# Design review: a minibinder against methylated-DNA--[protein]-cysteine S-methyltransferase

The target was methylated-DNA--[protein]-cysteine S-methyltransferase from Spirochaetaceae.

Target sequence: MQTRRTLWYTHRYRSPAGDLFLAVDRQGVVHRVSYRDFRPHLAERSSSQHSSSQHSWPTHSGPPHSWEENKYACGEVEYQLEEYFAGKRDRFSLTLHMEGTEFQQAVWQAMQKLAYGSTITYGELALKIGRRDAARAVGNAVGRNPIAVIVPCHRVVPASGGTGNYATRSVPAREGRRAKQHLIRLEQKGTPPGEPGTIAPRQGAGSQDFAV

Starting binder sequence: MSSSDRREIDDRFRRVRRRLYARLADSEEGLEAAYRFLRRLKELYRRYGAEGAIARLEAAGSPELAEDFREVLEE

Backbone model:
Amino acid sequence: MQTRRTLWYTHRYRSPAGDLFLAVDRQGVVHRVSYRDFRPHLAERSSSQHSSSQHSWPTHSGPPHSWEENKYACGEVEYQLEEYFAGKRDRFSLTLHMEGTEFQQAVWQAMQKLAYGSTITYGELALKIGRRDAARAVGNAVGRNPIAVIVPCHRVVPASGGTGNYATRSVPAREGRRAKQHLIRLEQKGTPPGEPGTIAPRQGAGSQDFAV
Amino acid sequence: MSSSDRREIDDRFRRVRRRLYARLADSEEGLEAAYRFLRRLKELYRRYGAEGAIARLEAAGSPELAEDFREVLEE
């Protein structure tokens, strides 16, 4: 599919992990789910703000998309997100469009295959895409994920343990880490014991095999 | 419901959604209608199953939605 300027229908969804700004096209394809309001960087549809200040769109990928607020166009995305945050949905059934380099797309496609309730390290993700020595570049691509929650960058964590950073281009670091922790905990509560995908327990965290 | 059953149902509704958008999403009113039709189909399916949902859509004057769903079921 070639990349081109399209009209995005947008809506703000207030999630338990923070406000999410949604963008879908006329076909209902999801283009963006972001903790940052991206709309100031788009051109409004034809009645938009600035005929007198109209000038070329200095973007690296062509003119910016236009947008219009429409809660119904975003309604199915919001509905599935509501089910997810309620613990009643463990996968999304939505059509996505993600623009990026071949490397970025490989990373994002591999993330789409990560199981609900599981985590993987940046190094393990790099291995899955055949780039075992690219963990730092993978982390950069993970951070550029255009479709948060639905493409599960929150399931990618550092090898050192803990949750790591999240949404650092969108919100302050502490707020991002809290959102990521919320998502990971939500998915852990929704995962029956014995299913794949929990963060491996840390050994030596005080209550080892001796405490039986 | 098993996760395999849920996946199949989700995939079918995604295909119906695509058909609804292809027919209706030329206007704001059409976007609203497509959303409402999908939500109604999901509600009827949950309560009555596939054949029960189709019968009720036909009776309620939504034969295009009923046909969209029937065709997706036959795929």

All structures and binding effects here were computed rather than measured, and may be mistaken.

## Round 1: Y35I

The predicted effect of Y35I, in binder helix 2, was strongly negative, so the starting design remained the running best. The tyrosine had rested against target Y72 and G75, whereas the isoleucine variant could not be placed reliably. A short, branched side chain probably could not cover this helical surface as a flat ring did.

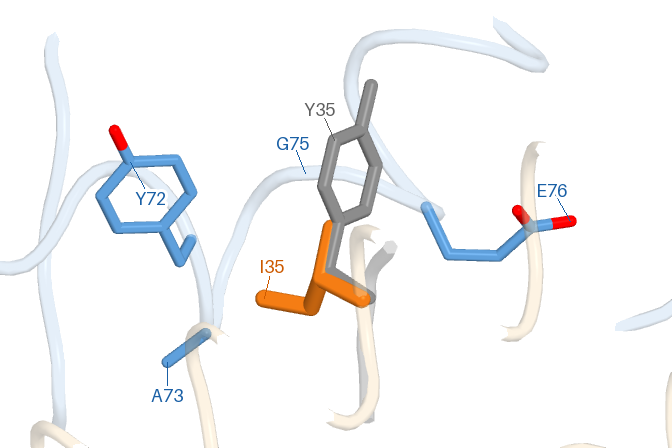
Y35I laid onto the earlier pose, with the old side chain gray, the new one orange and target Y72, A73, G75 and E76 blue. Throughout, dashed lines are the polar contacts of just the one model drawn; the description keeps to bonds found in a majority of the models.

## Round 2: Y21F

Y21F, in helix 1, had a strongly positive predicted effect and became the running best. The tyrosine had lain against target Q27 and G28 and hydrogen-bonded to the backbone of target A73. Phenylalanine kept that packing and replaced the bond with nonpolar contact. Binder R17 now bonded to the A73 backbone, and binder R18 reached target T95. Removing the hydroxyl may have let the ring settle while freeing a backbone partner for arginine.

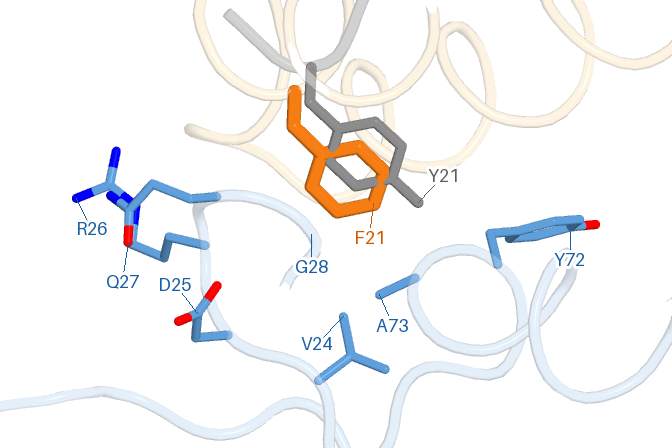
Y21F among target residues including Q27, G28 and A73.

## Round 3: E28F

For E28F, in helix 2, the predicted effect was strongly negative, and the edit was dropped. The glutamate had sat near the like-charged target E68, yet replacing it left no reliable binding pose. The contacts did not explain this, though a large hydrophobic ring may be ill suited to such polar surroundings.

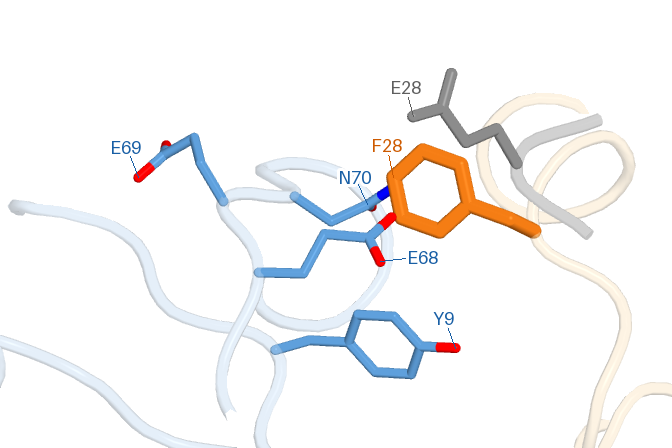
E28F laid onto the earlier pose, near target Y9, E68, E69 and N70.

## Round 4: L38I

L38I, in helix 2, was rejected with a large negative predicted effect. Leucine had leaned on target E76, but isoleucine made no lasting target contact. Binder R17 gained a salt bridge to E76 and a bond to the target S93 backbone, while losing its backbone bonds to target G28 and A73. Moving the side-chain branch apparently disturbed the neighbouring polar contacts too.

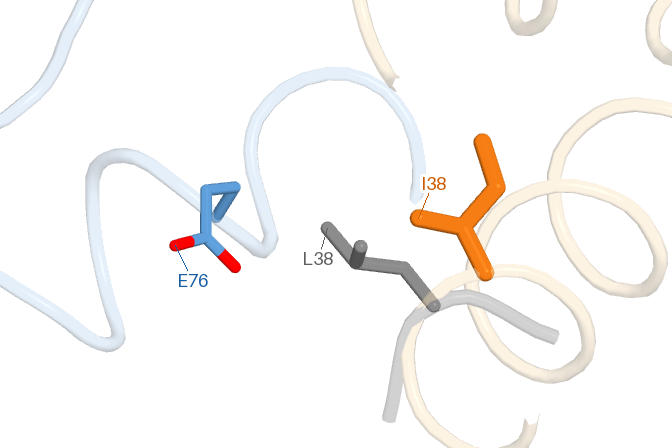
L38I beside target E76.

## Round 5: Y35F

The predicted effect of Y35F was strongly negative, and tyrosine stayed. Phenylalanine preserved the packing against target Y72 and G75, but binder R18 lost target T95, and binder D10 came near the like-charged target E76. The hydroxyl seemed to matter, although it had no identified bonding partner on the target.

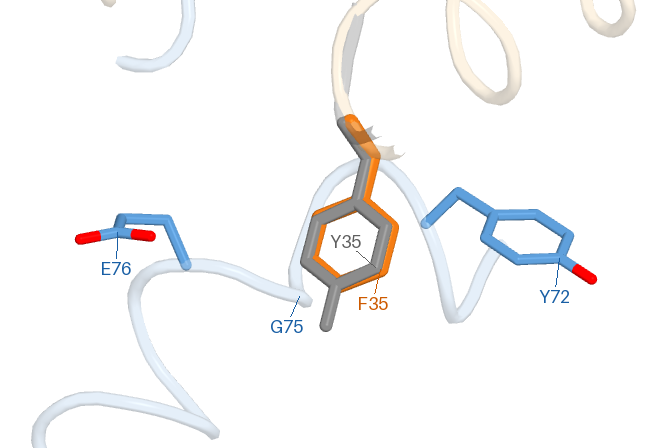
Y35F with target Y72, G75 and E76.

## Round 6: A25S

A25S, in the loop between helices 1 and 2, had a strongly negative predicted effect and was discarded. Alanine had grazed target Y9 and R26, while serine brushed only R26. The binder shifted, costing its D10 a backbone hydrogen bond with target S93 and its R14 the packing against target S93 and L94. The faint loop contacts did not explain that movement.

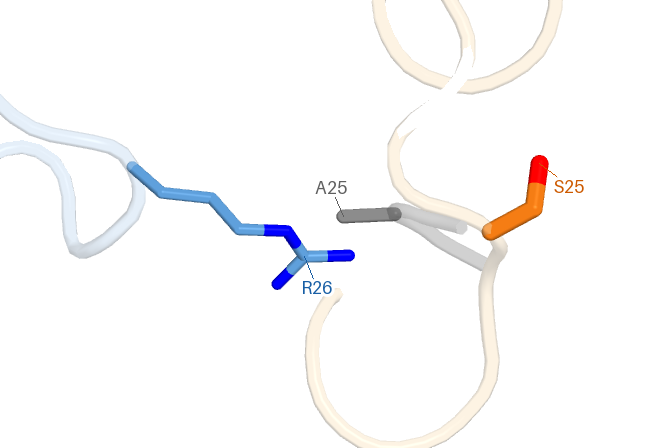
A25S near target R26, with the old binder laid onto the new pose.

## Round 7: R39S

With R39S, in helix 2, the predicted effect was strongly negative, leaving the running best unchanged. Arginine had packed against and hydrogen-bonded to target Y79. Serine instead met target Y72 in a shifted pose, in which binder R7 lost target R91 and binder R14 lost its packing with target S93. Serine was probably too short to reach Y79.

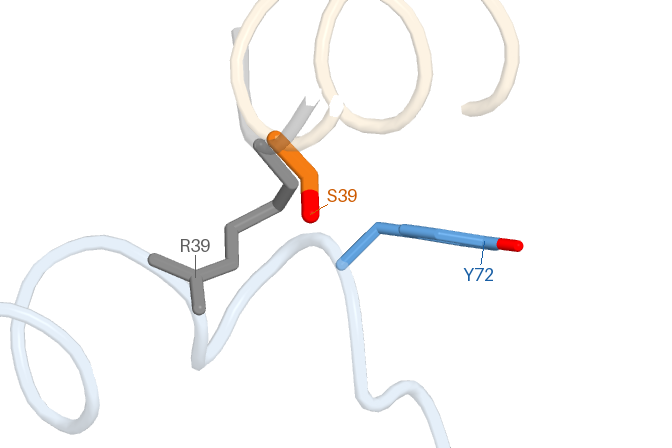
R39S near target Y72, with the old binder laid onto the new pose.

## Round 8: R18K

R18K, in helix 1, produced a large negative predicted effect and was not kept. Arginine had bonded to the target Q27 backbone and lain against target T95, whereas lysine found no steady partner. Binder R17 also lost its bond to target A73. The site appeared to depend on arginine's reach and broad guanidinium group, beyond its charge.

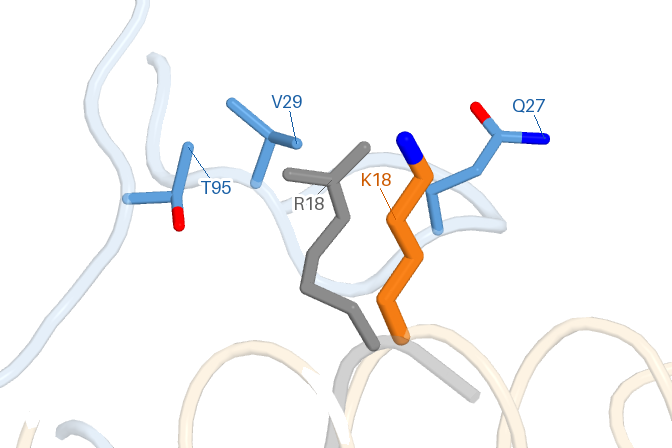
R18K with target Q27, V29 and T95.

## Round 9: R39E

The predicted effect of R39E was strongly negative, so arginine remained. Where arginine had engaged target Y79, the glutamate variant gave no dependable pose. Repulsion from nearby target E76 may have contributed, but neutral serine had also fared badly, suggesting a need for arginine's length and hydrogen bonding.

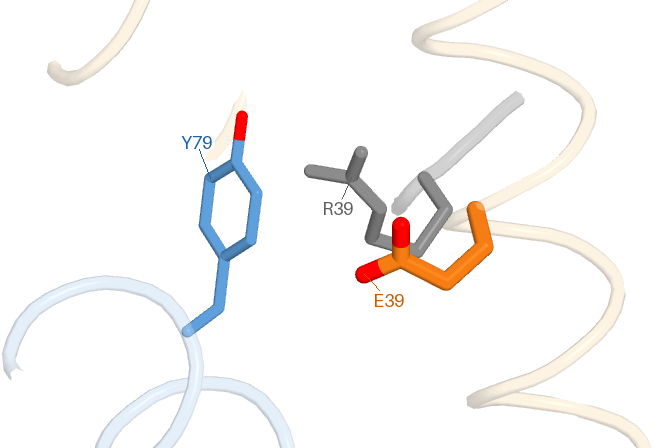
R39E beside target Y79.

## Round 10: R17K

R17K, in helix 1, was set aside after a strongly negative predicted effect. Arginine had linked the backbones of target G28 and A73 through hydrogen bonds while resting against target G28 and E76. The lysine variant could not be positioned with confidence. Its single amino group probably could not span the same backbone carbonyls.

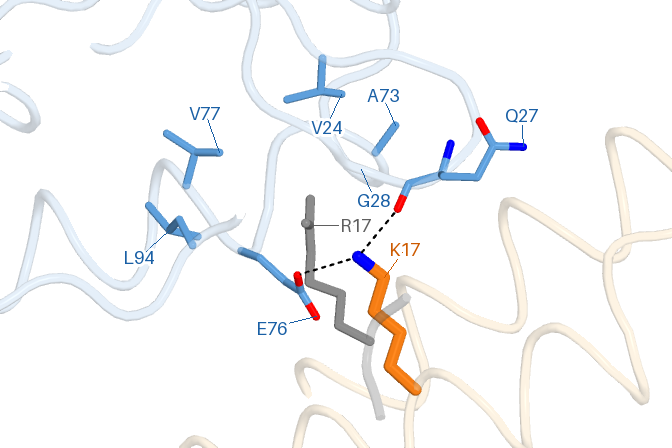
R17K among target residues including G28, A73 and E76.

## Round 11: R17E

For R17E the predicted effect was strongly negative, and the running best stood. No trustworthy pose emerged to replace arginine's contacts with target G28, A73 and E76. Glutamate cannot ordinarily donate hydrogen bonds to carbonyls and would face an acidic neighbour. Together with the lysine result, this pointed to a need for well-placed hydrogen-bond donors.

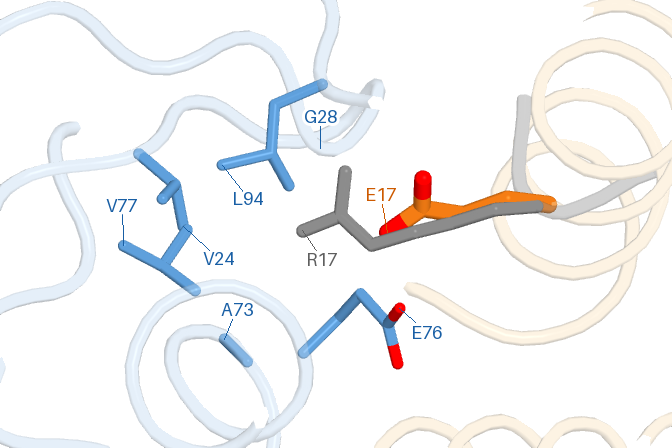
R17E with target V24, G28, A73, E76, V77 and L94.

## Round 12: L38V

L38V had a large negative predicted effect, and leucine was retained. Valine lost the contact with target E76, binder R17 let go of target G28, and binder R39 lost its hydrogen bond to target Y79. As with isoleucine, branching next to the backbone seemed to deprive the surrounding side chains of leucine's support.

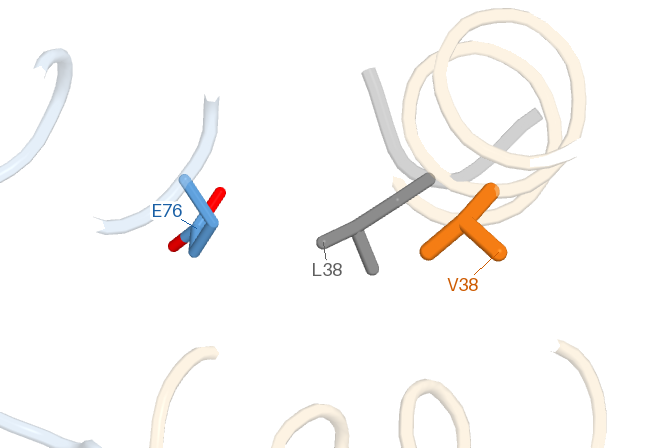
L38V beside target E76.

## Round 13: F21D

The predicted effect of F21D was strongly negative, so phenylalanine stayed. The ring had covered target Q27, G28 and A73, but aspartate only skimmed Q27. The binder moved and lost packing against target R91 and S93, despite a new salt bridge from its R39 to target E82. A small, charged group likely could not fill the ring's space.

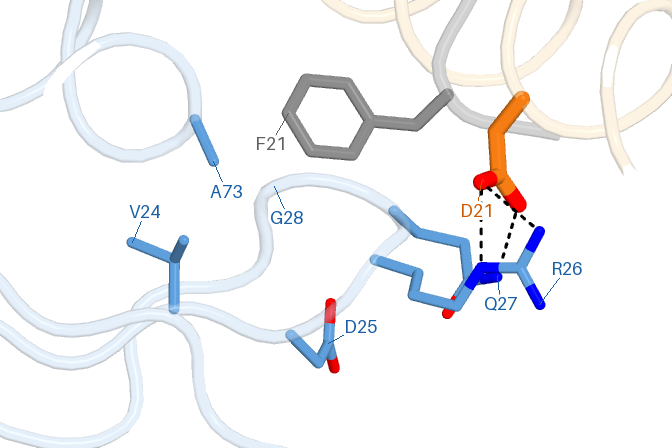
F21D among target residues including Q27, G28 and A73.

## Round 14: Y35H

Y35H was dropped, its predicted effect being strongly negative. Histidine still met target Y72 and G75, but binder R18 lost target T95 and binder R39 no longer bonded to target Y79. As with phenylalanine, a ring alone was insufficient. Tyrosine's full shape may have helped align the wider interface.

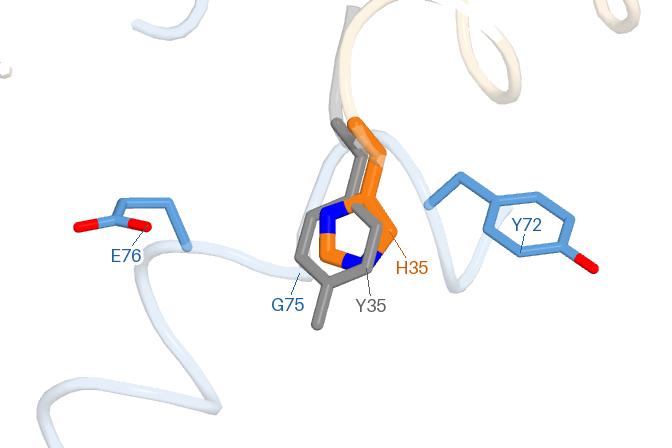
Y35H with target Y72, G75 and E76.

## Round 15: R14E

R14E, in helix 1, had a positive predicted effect and joined Y21F in the running best. Glutamate kept arginine's packing against target S93 and L94 and added hydrogen bonds to the backbone and side chain of target T95. Binder R18 also bonded to T95 and binder F21 reached target V24, although binder R17 lost its bond to target A73. A carboxylate can accept bonds from a backbone amide and a threonine hydroxyl, which plausibly explained the gain.

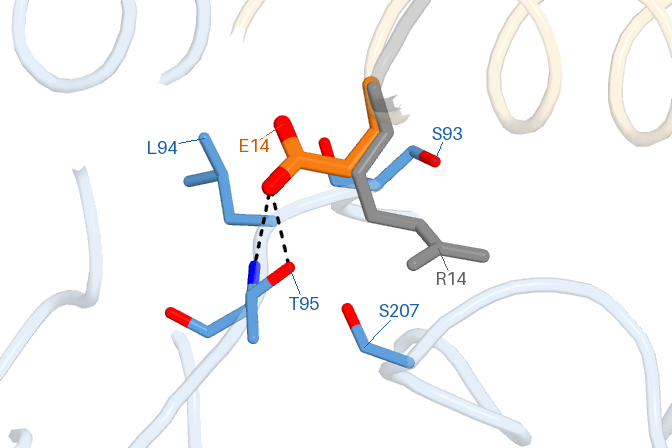
R14E with target S93, L94, T95 and S207, with the old binder laid onto the new pose.

## Round 16: A25G

The predicted effect of A25G was negative, and it was not carried forward. Like alanine, glycine only brushed target Y9 and R26, but the pose shifted. Binder R17 traded its backbone partner from target G28 to Q27, and binder R18 lost its own bond to Q27. Extra loop flexibility may have unsettled helix 1.

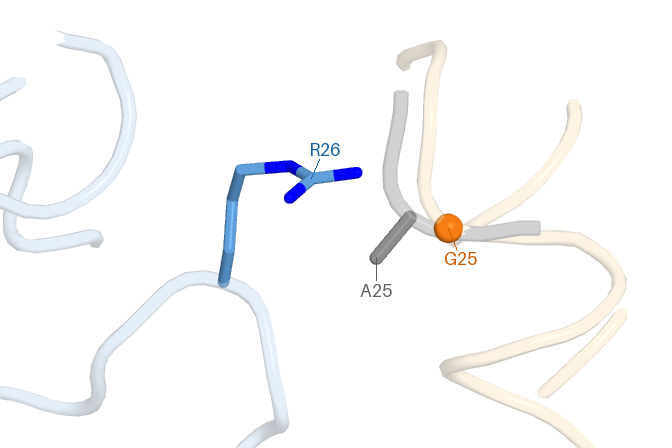
A25G near target R26.

## The best design

The best design overall was Y21F+R14E. Its predicted effect relative to the start was strongly positive, and its interface was modelled with confidence.

Final binder sequence: MSSSDRREIDDRFERVRRRLFARLADSEEGLEAAYRFLRRLKELYRRYGAEGAIARLEAAGSPELAEDFREVLEE

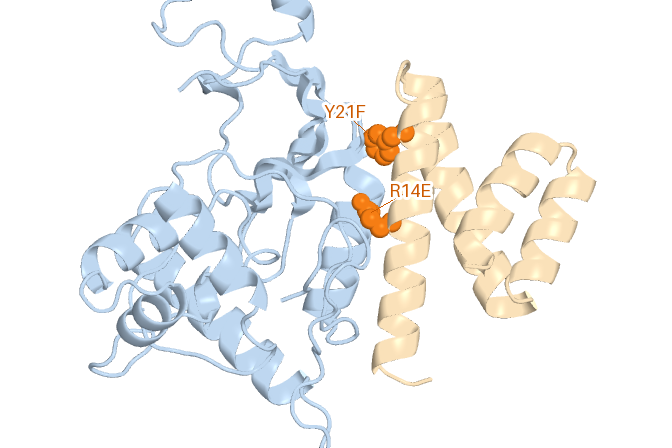
The whole final complex, with the target pale blue, the binder pale orange and the Y21F+R14E side chains as orange spheres.

## What this target wants from a binder

On binder helix 1, the predictions favored phenylalanine at 21 against target V24, Q27, G28 and A73, and glutamate at 14 to accept hydrogen bonds from target T95. They favored arginines at 17 and 18 for bonding to the target backbone at G28 and Q27. Binder D10 and D11 formed salt bridges with target R89 and R91, but neither was edited.

On helix 2, they favored tyrosine at 35 over target Y72 and G75, leucine at 38 against target E76, and arginine at 39 reaching target Y79 and E76. Binder A25 and E28 were best left alone among the options tried, although their contacts looked dispensable.

The edits to avoid, on these predictions, included acidic residues at binder positions 17, 21 and 39, and seemingly mild swaps: lysine at 17 or 18, isoleucine or valine at 38, and phenylalanine or histidine at 35. Preserving charge or hydrophobicity was not enough where side-chain shape and hydrogen-bonding geometry changed.